# Shaping a minibinder against a RelE/ParE family toxin

The target is a RelE/ParE family toxin from a type II toxin-antitoxin system of Alphaproteobacteria.

Target sequence: MRLRWTPHARADLFRLADFLNEGEPGTGDALLHAMTPVTEQLLAHPRIGPAIGGARIRKWPIAGTPGIFLYMVRDDEILLLRLVPNRSDWQSLL

Starting binder, 75 residues: MIIIRMSDPEALERIRRVGEDRARRLRVRATARREGDSLAITFDDGAPPIRVVSDDISEGLAVVFRAIDEARARR

Predicted structure:
């Protein structure tokens, strides 16, 4: 099982980290630190996030941060689609 | 010295910037250089070299953060 970042998910990560650091220094760094344990959790349990409306897209909150991964599980990979704030209109991004 | 190779140069640049910012905040001396798809980070503490080849941003970040945190702990 492999984990892959889309270009949008990469941009989302760094954009949210920058936004958080502007609001409160260090909070964006906490998001970046959380990438290791949360991606390990997804690799160990790919279907841990509930599916959205019966679609292939799943969501999973990034513990200790305001971030939520939107992802899908394919044959041999987890595809990270978006990383969005937990009180955003993320459904419009799909 | 840490050498990170990724196929996405934009991701490498963001990892370089984040690493420099963290090193500055923790007052760790680190020099970061990019050449193409490679990022090299050198510390003044004689730590052994580590080479990472991955397109996984989380792996790149983890390696950089761990190295900076370990360099701080050795001070």
């Amino acid at each position: 099982m492999r984990l892959r970042w889309t270009p949008h998910a990469r941009a989302d990560l760094f954009r949210l980290a920058d936004f958080l650091n502007e609001g409160e220094p260090g909070t964006g760094d906490a998001l970046l630190h959380a990438m290791t344990p949360v991606t390990e959790q997804l690799l160990a349990h790919p279907r841990i996030g509930p599916a959205i409306g019966g679609a292939r897209i799943r969501k999973w909150p990034i513990a200790g941060t305001p971030g939520i991964f939107l992802y899908m599980v394919r044959d041999d990979e987890i595809l990270l689609l978006r990383l969005v704030p937990n009180r955003s209109d993320w459904q419009s991004l799909l | 010295m840490i050498i990170i190779r990724m196929s996405d140069p934009e991701a490498l640049e963001r990892i370089r910037r984040v690493g420099e910012d963290r090193a500055r905040r923790l007052r760790v001396r680190a020099t970061a250089r990019r050449e193409g798809d490679s990022l090299a980070i050198t510390f003044d503490d004689g730590a052994p070299p580590i080479r990472v080849v991955s397109d996984d941003i989380s792996e790149g970040l983890a390696v950089v953060f761990r190295a900076i945190d370990e360099a701080r702990a050795r001070r």

The site on the target is largely helical. It offers nonpolar side chains, including Phe14, Leu32, Met35 and the strand residue Trp5, alongside the charged Arg10, Asp18 and Asp29.

All structures here are modeled, and every verdict on binding is a prediction drawn from them, not a measurement. Each design is made from, and compared with, the best so far, called the baseline. The first baseline is the starting binder, which cannot be placed on the target with confidence.

## Ile57→Lys/Ala62→Leu

This pair of mutations in the binder's second helix is disfavored by the calculation. One puts a charge at a nonpolar position and the other adds bulk. Neither this design nor the baseline has a reliable pose, so contacts cannot explain the result.

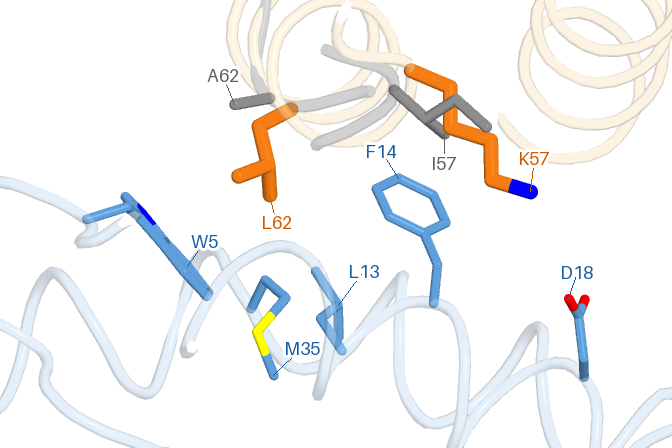
Ile57→Lys/Ala62→Leu with target Trp5, Leu13, Phe14, Asp18 and Met35, the old binder laid onto the new pose; old side chains are gray, new ones orange and target residues blue. Only one of the repeated predictions is pictured each time, with dashes for its possible hydrogen bonds; only those that persist from model to model count as bonds in the text.

## Ala62→Ser/Phe65→Met

Predicted affinity is about the same, and the baseline stays. The second helix gains a hydroxyl and trades an aromatic ring for a flexible thioether, but the binder's placement remains uncertain.

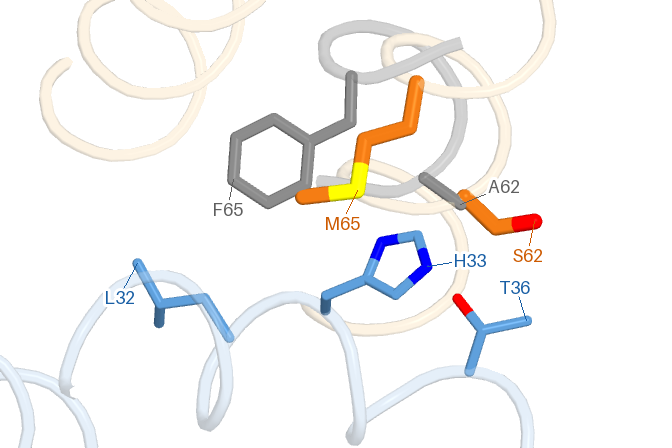
Ala62→Ser/Phe65→Met with target Leu32, His33 and Thr36.

## Asp56→Leu/Ile57→Leu

The design underperforms in silico. It removes a negative charge from a binder loop and moves the branch point of the next side chain, in the second helix. With no dependable pose, the cause is unresolved.

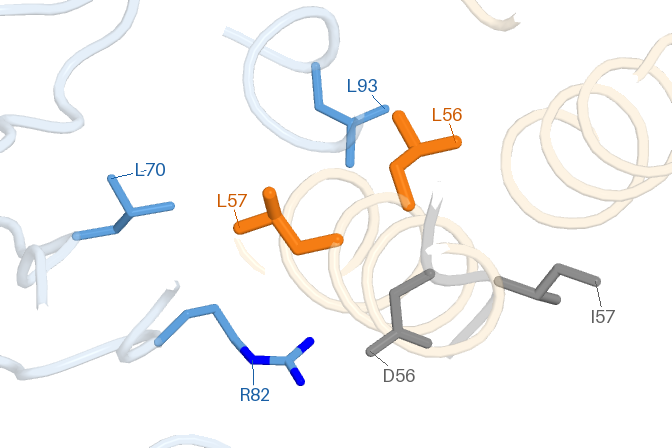
Asp56→Leu/Ile57→Leu with target Leu70, Arg82 and Leu93, the old binder superimposed on the new pose.

## Leu61→Ser/Phe65→Trp

Together these mutations are predicted to impair binding. One nonpolar side chain of the second helix becomes small and polar, while another grows into a double ring. The model is too uncertain to show which matters.

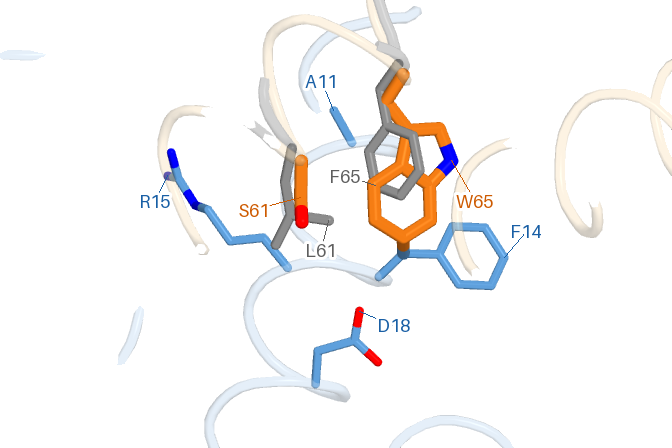
Leu61→Ser/Phe65→Trp with target Ala11, Phe14, Arg15 and Asp18, the old binder overlaid on the new pose.

## Ile57→Pro/Phe65→Tyr

This design is predicted to bind more weakly. Proline constrains the backbone of the second helix, and tyrosine adds a hydroxyl that is costly to bury unpaired. Either could contribute, but no trustworthy contacts support the inference.

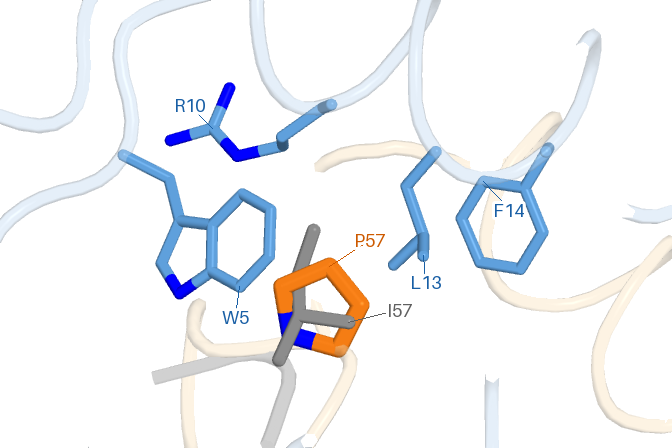
Ile57→Pro with target Trp5, Arg10, Leu13 and Phe14.

## Ser58→Asn

With asparagine at this second-helix position, predicted affinity is lower. The amide is larger than serine's hydroxyl and generally a poor fit for helices, though the binder's unsettled position leaves any explanation tentative.

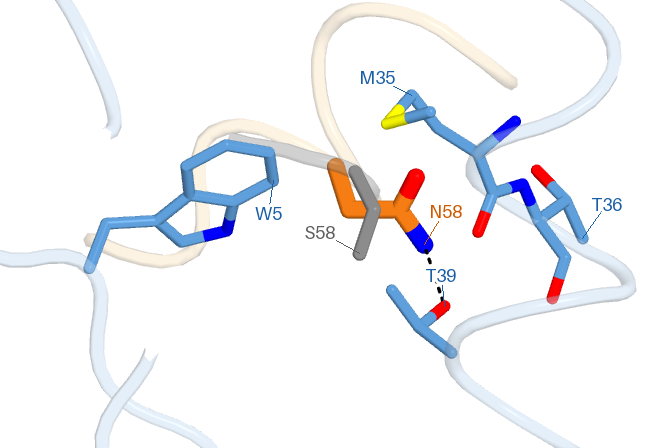
Ser58→Asn with target Trp5, Met35, Thr36 and Thr39.

## Val18→Ile

This mutation in the first helix is predicted to improve binding, and the design becomes the baseline. The binder now has a credible pose, with Ile18 resting against target Phe14 and Leu32. Isoleucine is only one carbon larger than valine, and that extra reach plausibly helps it meet these two nonpolar side chains.

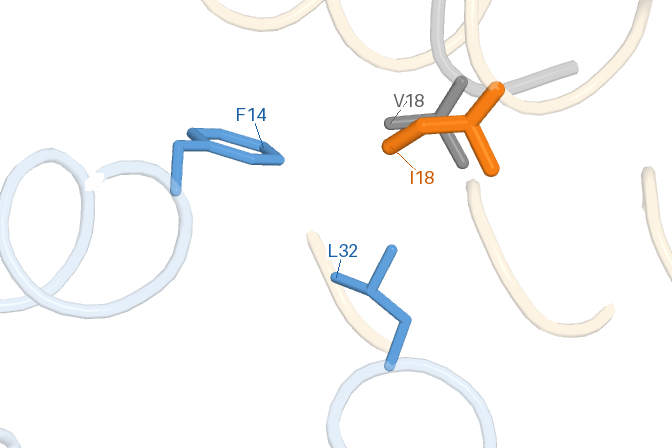
Val18→Ile with target Phe14 and Leu32.

## Arg14→Tyr/Ser58→Ala

The pair outperforms the baseline in silico, and both mutations are carried forward. In the first helix, binder Arg14 lies against target Phe14 and forms a salt bridge with Asp18. Tyrosine keeps the Phe14 contact, hydrogen-bonds to Asp18 and also reaches Leu32. At binder position 58, alanine retains serine's contact with target Met35 but not with Thr39.

Elsewhere, binder Arg17 and Arg22 gain salt bridges to target Asp18 and Asp29, respectively, and binder Phe65 meets Asp29. Binder Ile18 leaves target Phe14, and hydrogen bonds from binder Arg22 to target His33 and binder Asp56 to target Trp5 disappear. Tyrosine may suit this spot because it serves nonpolar and acidic neighbors at once, but this design cannot divide the credit.

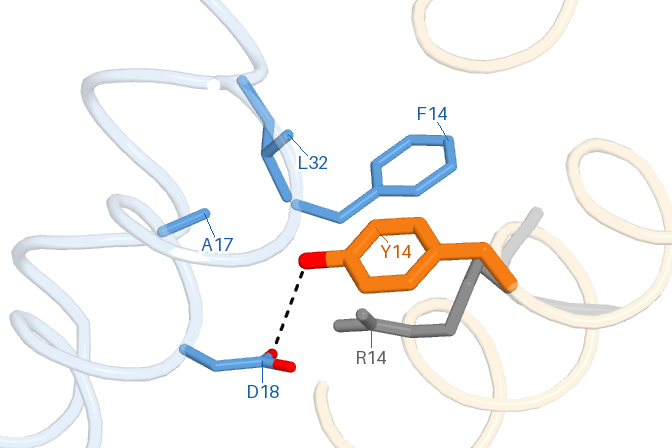
Arg14→Tyr with target Phe14, Ala17, Asp18 and Leu32.

## Ala58→Leu/Leu61→Phe

Predicted affinity is higher with these two larger side chains in the second helix, making this the new baseline. Binder Leu58 adds target Trp5 to the Met35 contact, while Phe61, like the leucine it replaces, sits against target Leu32. Binder Tyr14 and Ile18 both lose touch with Leu32. Added nonpolar bulk may outweigh those losses, though neither mutation is isolated here.

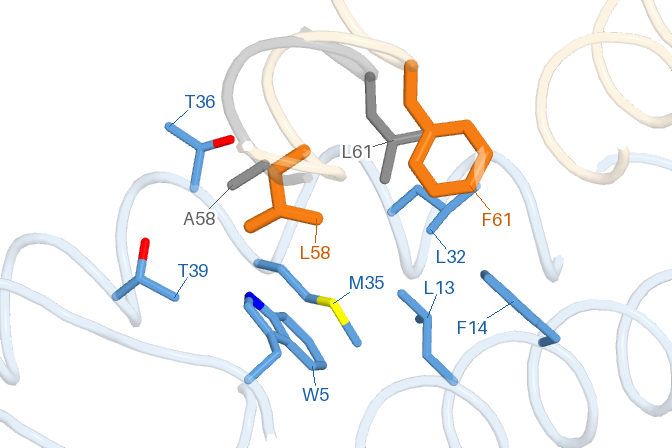
Ala58→Leu/Leu61→Phe with target Trp5, Leu13, Phe14, Leu32, Met35, Thr36 and Thr39.

## Ala11→Ser/Leu58→Ala

The design is favored by the calculation and takes over as baseline. In the first helix, binder Ala11 only grazes target Phe14, and serine is similarly marginal against Arg10 and Phe14. Binder Ala58 gives up target Trp5 but keeps Met35.

Meanwhile, binder Ile57 picks up Trp5, and Tyr14 and Ile18 regain target Leu32. A small residue at 58 may let both helices settle around Phe61, although a contribution from Ser11 cannot be excluded.

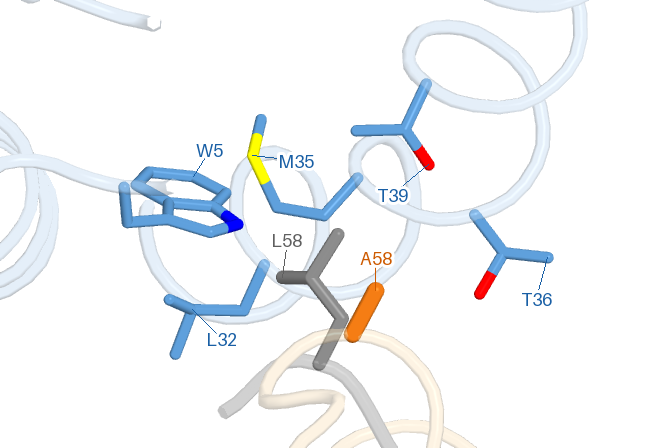
Leu58→Ala with target Trp5, Leu32, Met35, Thr36 and Thr39.

## Ser11→Thr/Phe65→Val

These mutations are predicted to impair binding severely. Binder Thr11 makes firmer contact with target Phe14 than serine does. However, where binder Phe65 spans target Asp29, Leu32 and His33, valine merely brushes His33. Target Phe14 also loses its packing with binder Phe61 and its backbone hydrogen bond with Tyr14. Removal of the broad ring is a likely cause, but threonine could also be disturbing its neighbors.

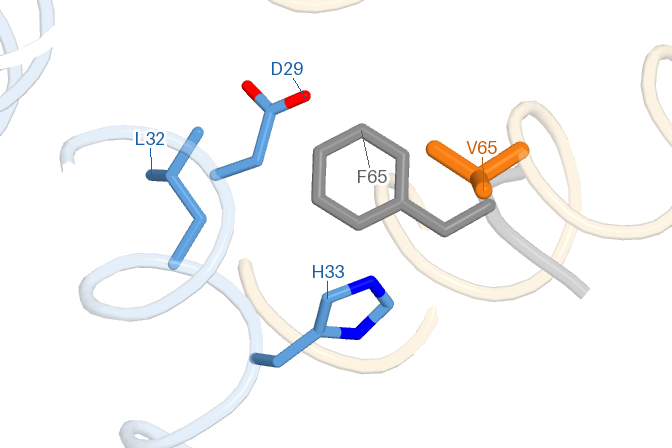
Phe65→Val with target Asp29, Leu32 and His33.

## Phe61→Leu

On returning to leucine, the binder is predicted to bind far more weakly. Its Phe61 touches both target Phe14 and Leu32, whereas leucine reaches only Leu32. Binder Tyr14 loses its hydrogen bond to the target backbone and its packing against Asp18.

Binder Ile57 exchanges target Arg10 for Leu13 and Phe14, and binder Asp56 gains a hydrogen bond to target Trp5, evidently without compensating. The ring at 61 appears both to cover the nonpolar patch and to keep its neighbors in position.

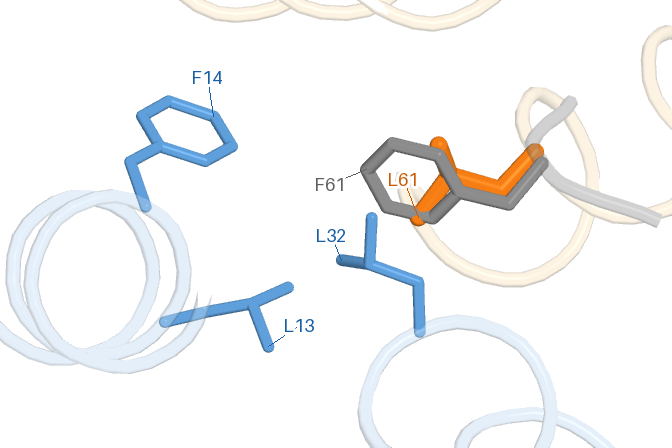
Phe61→Leu with target Leu13, Phe14 and Leu32.

## Tyr14→Arg/Thr42→Glu

The combination is strongly disfavored by the calculation. Binder Arg14 touches target Phe14 and forms a salt bridge with Asp18, but lacks tyrosine's contact with Leu32 and its hydrogen bond to the Phe14 backbone. The pose shifts, and binder Arg17 loses its own bridge to Asp18. Position 42, in the binder's third strand, has no lasting target contact before or after, which points tentatively to position 14.

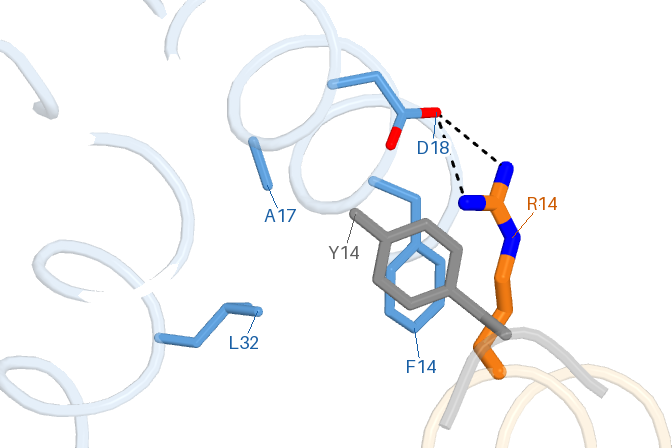
Tyr14→Arg with target Phe14, Ala17, Asp18 and Leu32.

## Tyr14→Arg

With this mutation alone, predicted affinity is much lower, so the drop does not require Glu42. Arginine again pairs with target Asp18 while forfeiting Leu32 and the backbone hydrogen bond. Binder Arg17 and Arg22 lose their salt bridges, and Phe65 parts from target Asp29.

New contacts from binder Asp56, Ile57 and Ala58 to target Trp5, Phe14 and Thr39, respectively, do not make up the difference. Arginine at 14 may compete with Arg17 for a carboxylate that tyrosine can share.

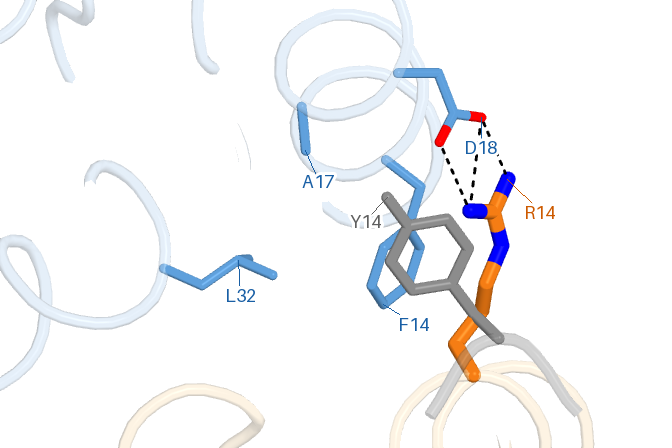
Tyr14→Arg beside target Phe14, Ala17, Asp18 and Leu32.

## Arg25→His

This first-helix mutation underperforms in silico by a wide margin. Binder Arg25 lies against Pro25 in a target loop and forms a salt bridge with target Asp29; histidine makes no persistent contact. Being shorter and mostly uncharged at neutral pH, it probably supplies neither the reach nor the charge needed.

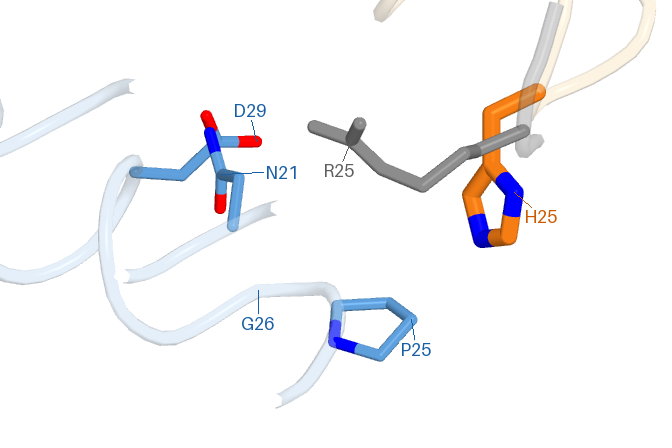
Arg25→His with target Asn21, Pro25, Gly26 and Asp29.

## Tyr14→Arg/Arg17→Gln

The design is predicted to bind much more weakly. Binder Arg14 bridges to target Asp18, while neutral Gln17 loses that bridge and has no stable target partner. Binder Asp56 and Ile57 gain contacts with target Trp5 and Phe14, respectively. Removing the possible rival arginine brings no rescue, which suggests that tyrosine's own packing and backbone hydrogen bond matter. The separate cost of Gln17 is unknown.

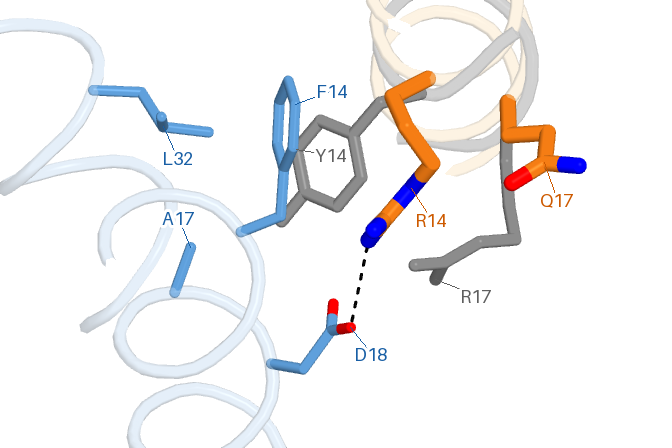
Tyr14→Arg/Arg17→Gln with target Phe14, Ala17, Asp18 and Leu32.

## Glu35→Asp

Predicted affinity is essentially unchanged, and the mutation is not kept. It shortens a side chain in the binder's second strand while preserving its charge. Neither residue steadily touches the target, consistent with the neutral result.

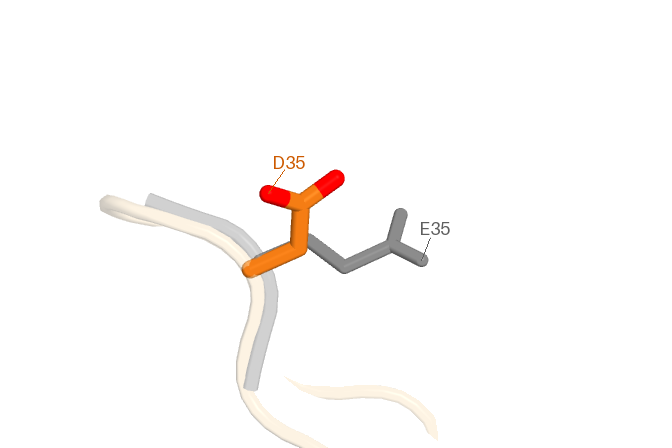
Glu35→Asp, with no target residue near enough to draw.

## Ala40→Val/Phe61→Leu

This pair is predicted to impair binding greatly. Binder position 40, in the third strand, makes no sustained target contact with either side chain. Leu61 again keeps target Leu32 but loses Phe14. Binder Tyr14 loses its backbone hydrogen bond, and Ile57 trades target Arg10 for Phe14. The resemblance to Phe61→Leu alone suggests that the missing ring is sufficient explanation.

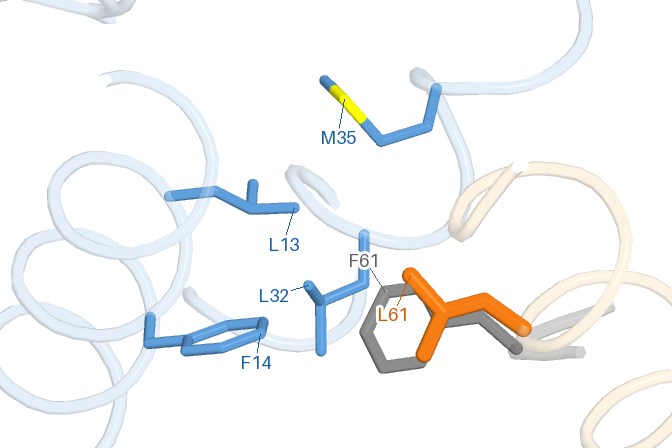
Phe61→Leu with target Leu13, Phe14, Leu32 and Met35.

## The resulting binder

The best design is the baseline established by Ala11→Ser/Leu58→Ala. It differs from the start by Ala11→Ser/Arg14→Tyr/Val18→Ile/Ser58→Ala/Leu61→Phe, has a confidently modeled interface, and is predicted to bind far more tightly.

Its sequence: MIIIRMSDPESLEYIRRIGEDRARRLRVRATARREGDSLAITFDDGAPPIRVVSDDIAEGFAVVFRAIDEARARR

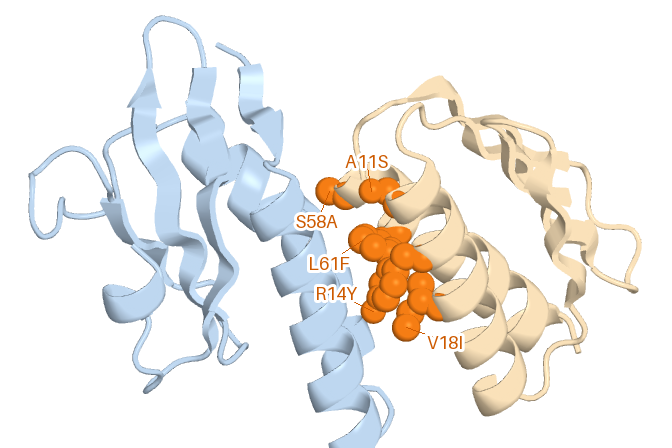
The whole complex, with the target pale blue, the binder pale orange and side chains that differ from the start as orange spheres.

## What this target wants from a binder

The predictions favor covering target Phe14 and Leu32 from both binder helices. Single mutations support isoleucine over valine at 18, phenylalanine over leucine at 61, and tyrosine over arginine at 14, where ring packing combines with hydrogen bonds to target Asp18 and the Phe14 backbone.

Around this center, they favor complementary charges. Binder Arg17 pairs with target Asp18, binder Arg22 and Arg25 with target Asp29, and binder Asp8 with target Arg10. Of these, only the long, cationic Arg25 is tested alone.

Less direct evidence supports a broad nonpolar side chain such as phenylalanine at 65, isoleucine at 57 against target Trp5 and Arg10, and a small alanine at 58 against target Met35. The predictions argue against asparagine at 58, histidine at 25, giving up the rings at 14 and 61, and probably valine at 65. A new salt bridge or peripheral contact is not expected to repay the loss of central aromatic packing.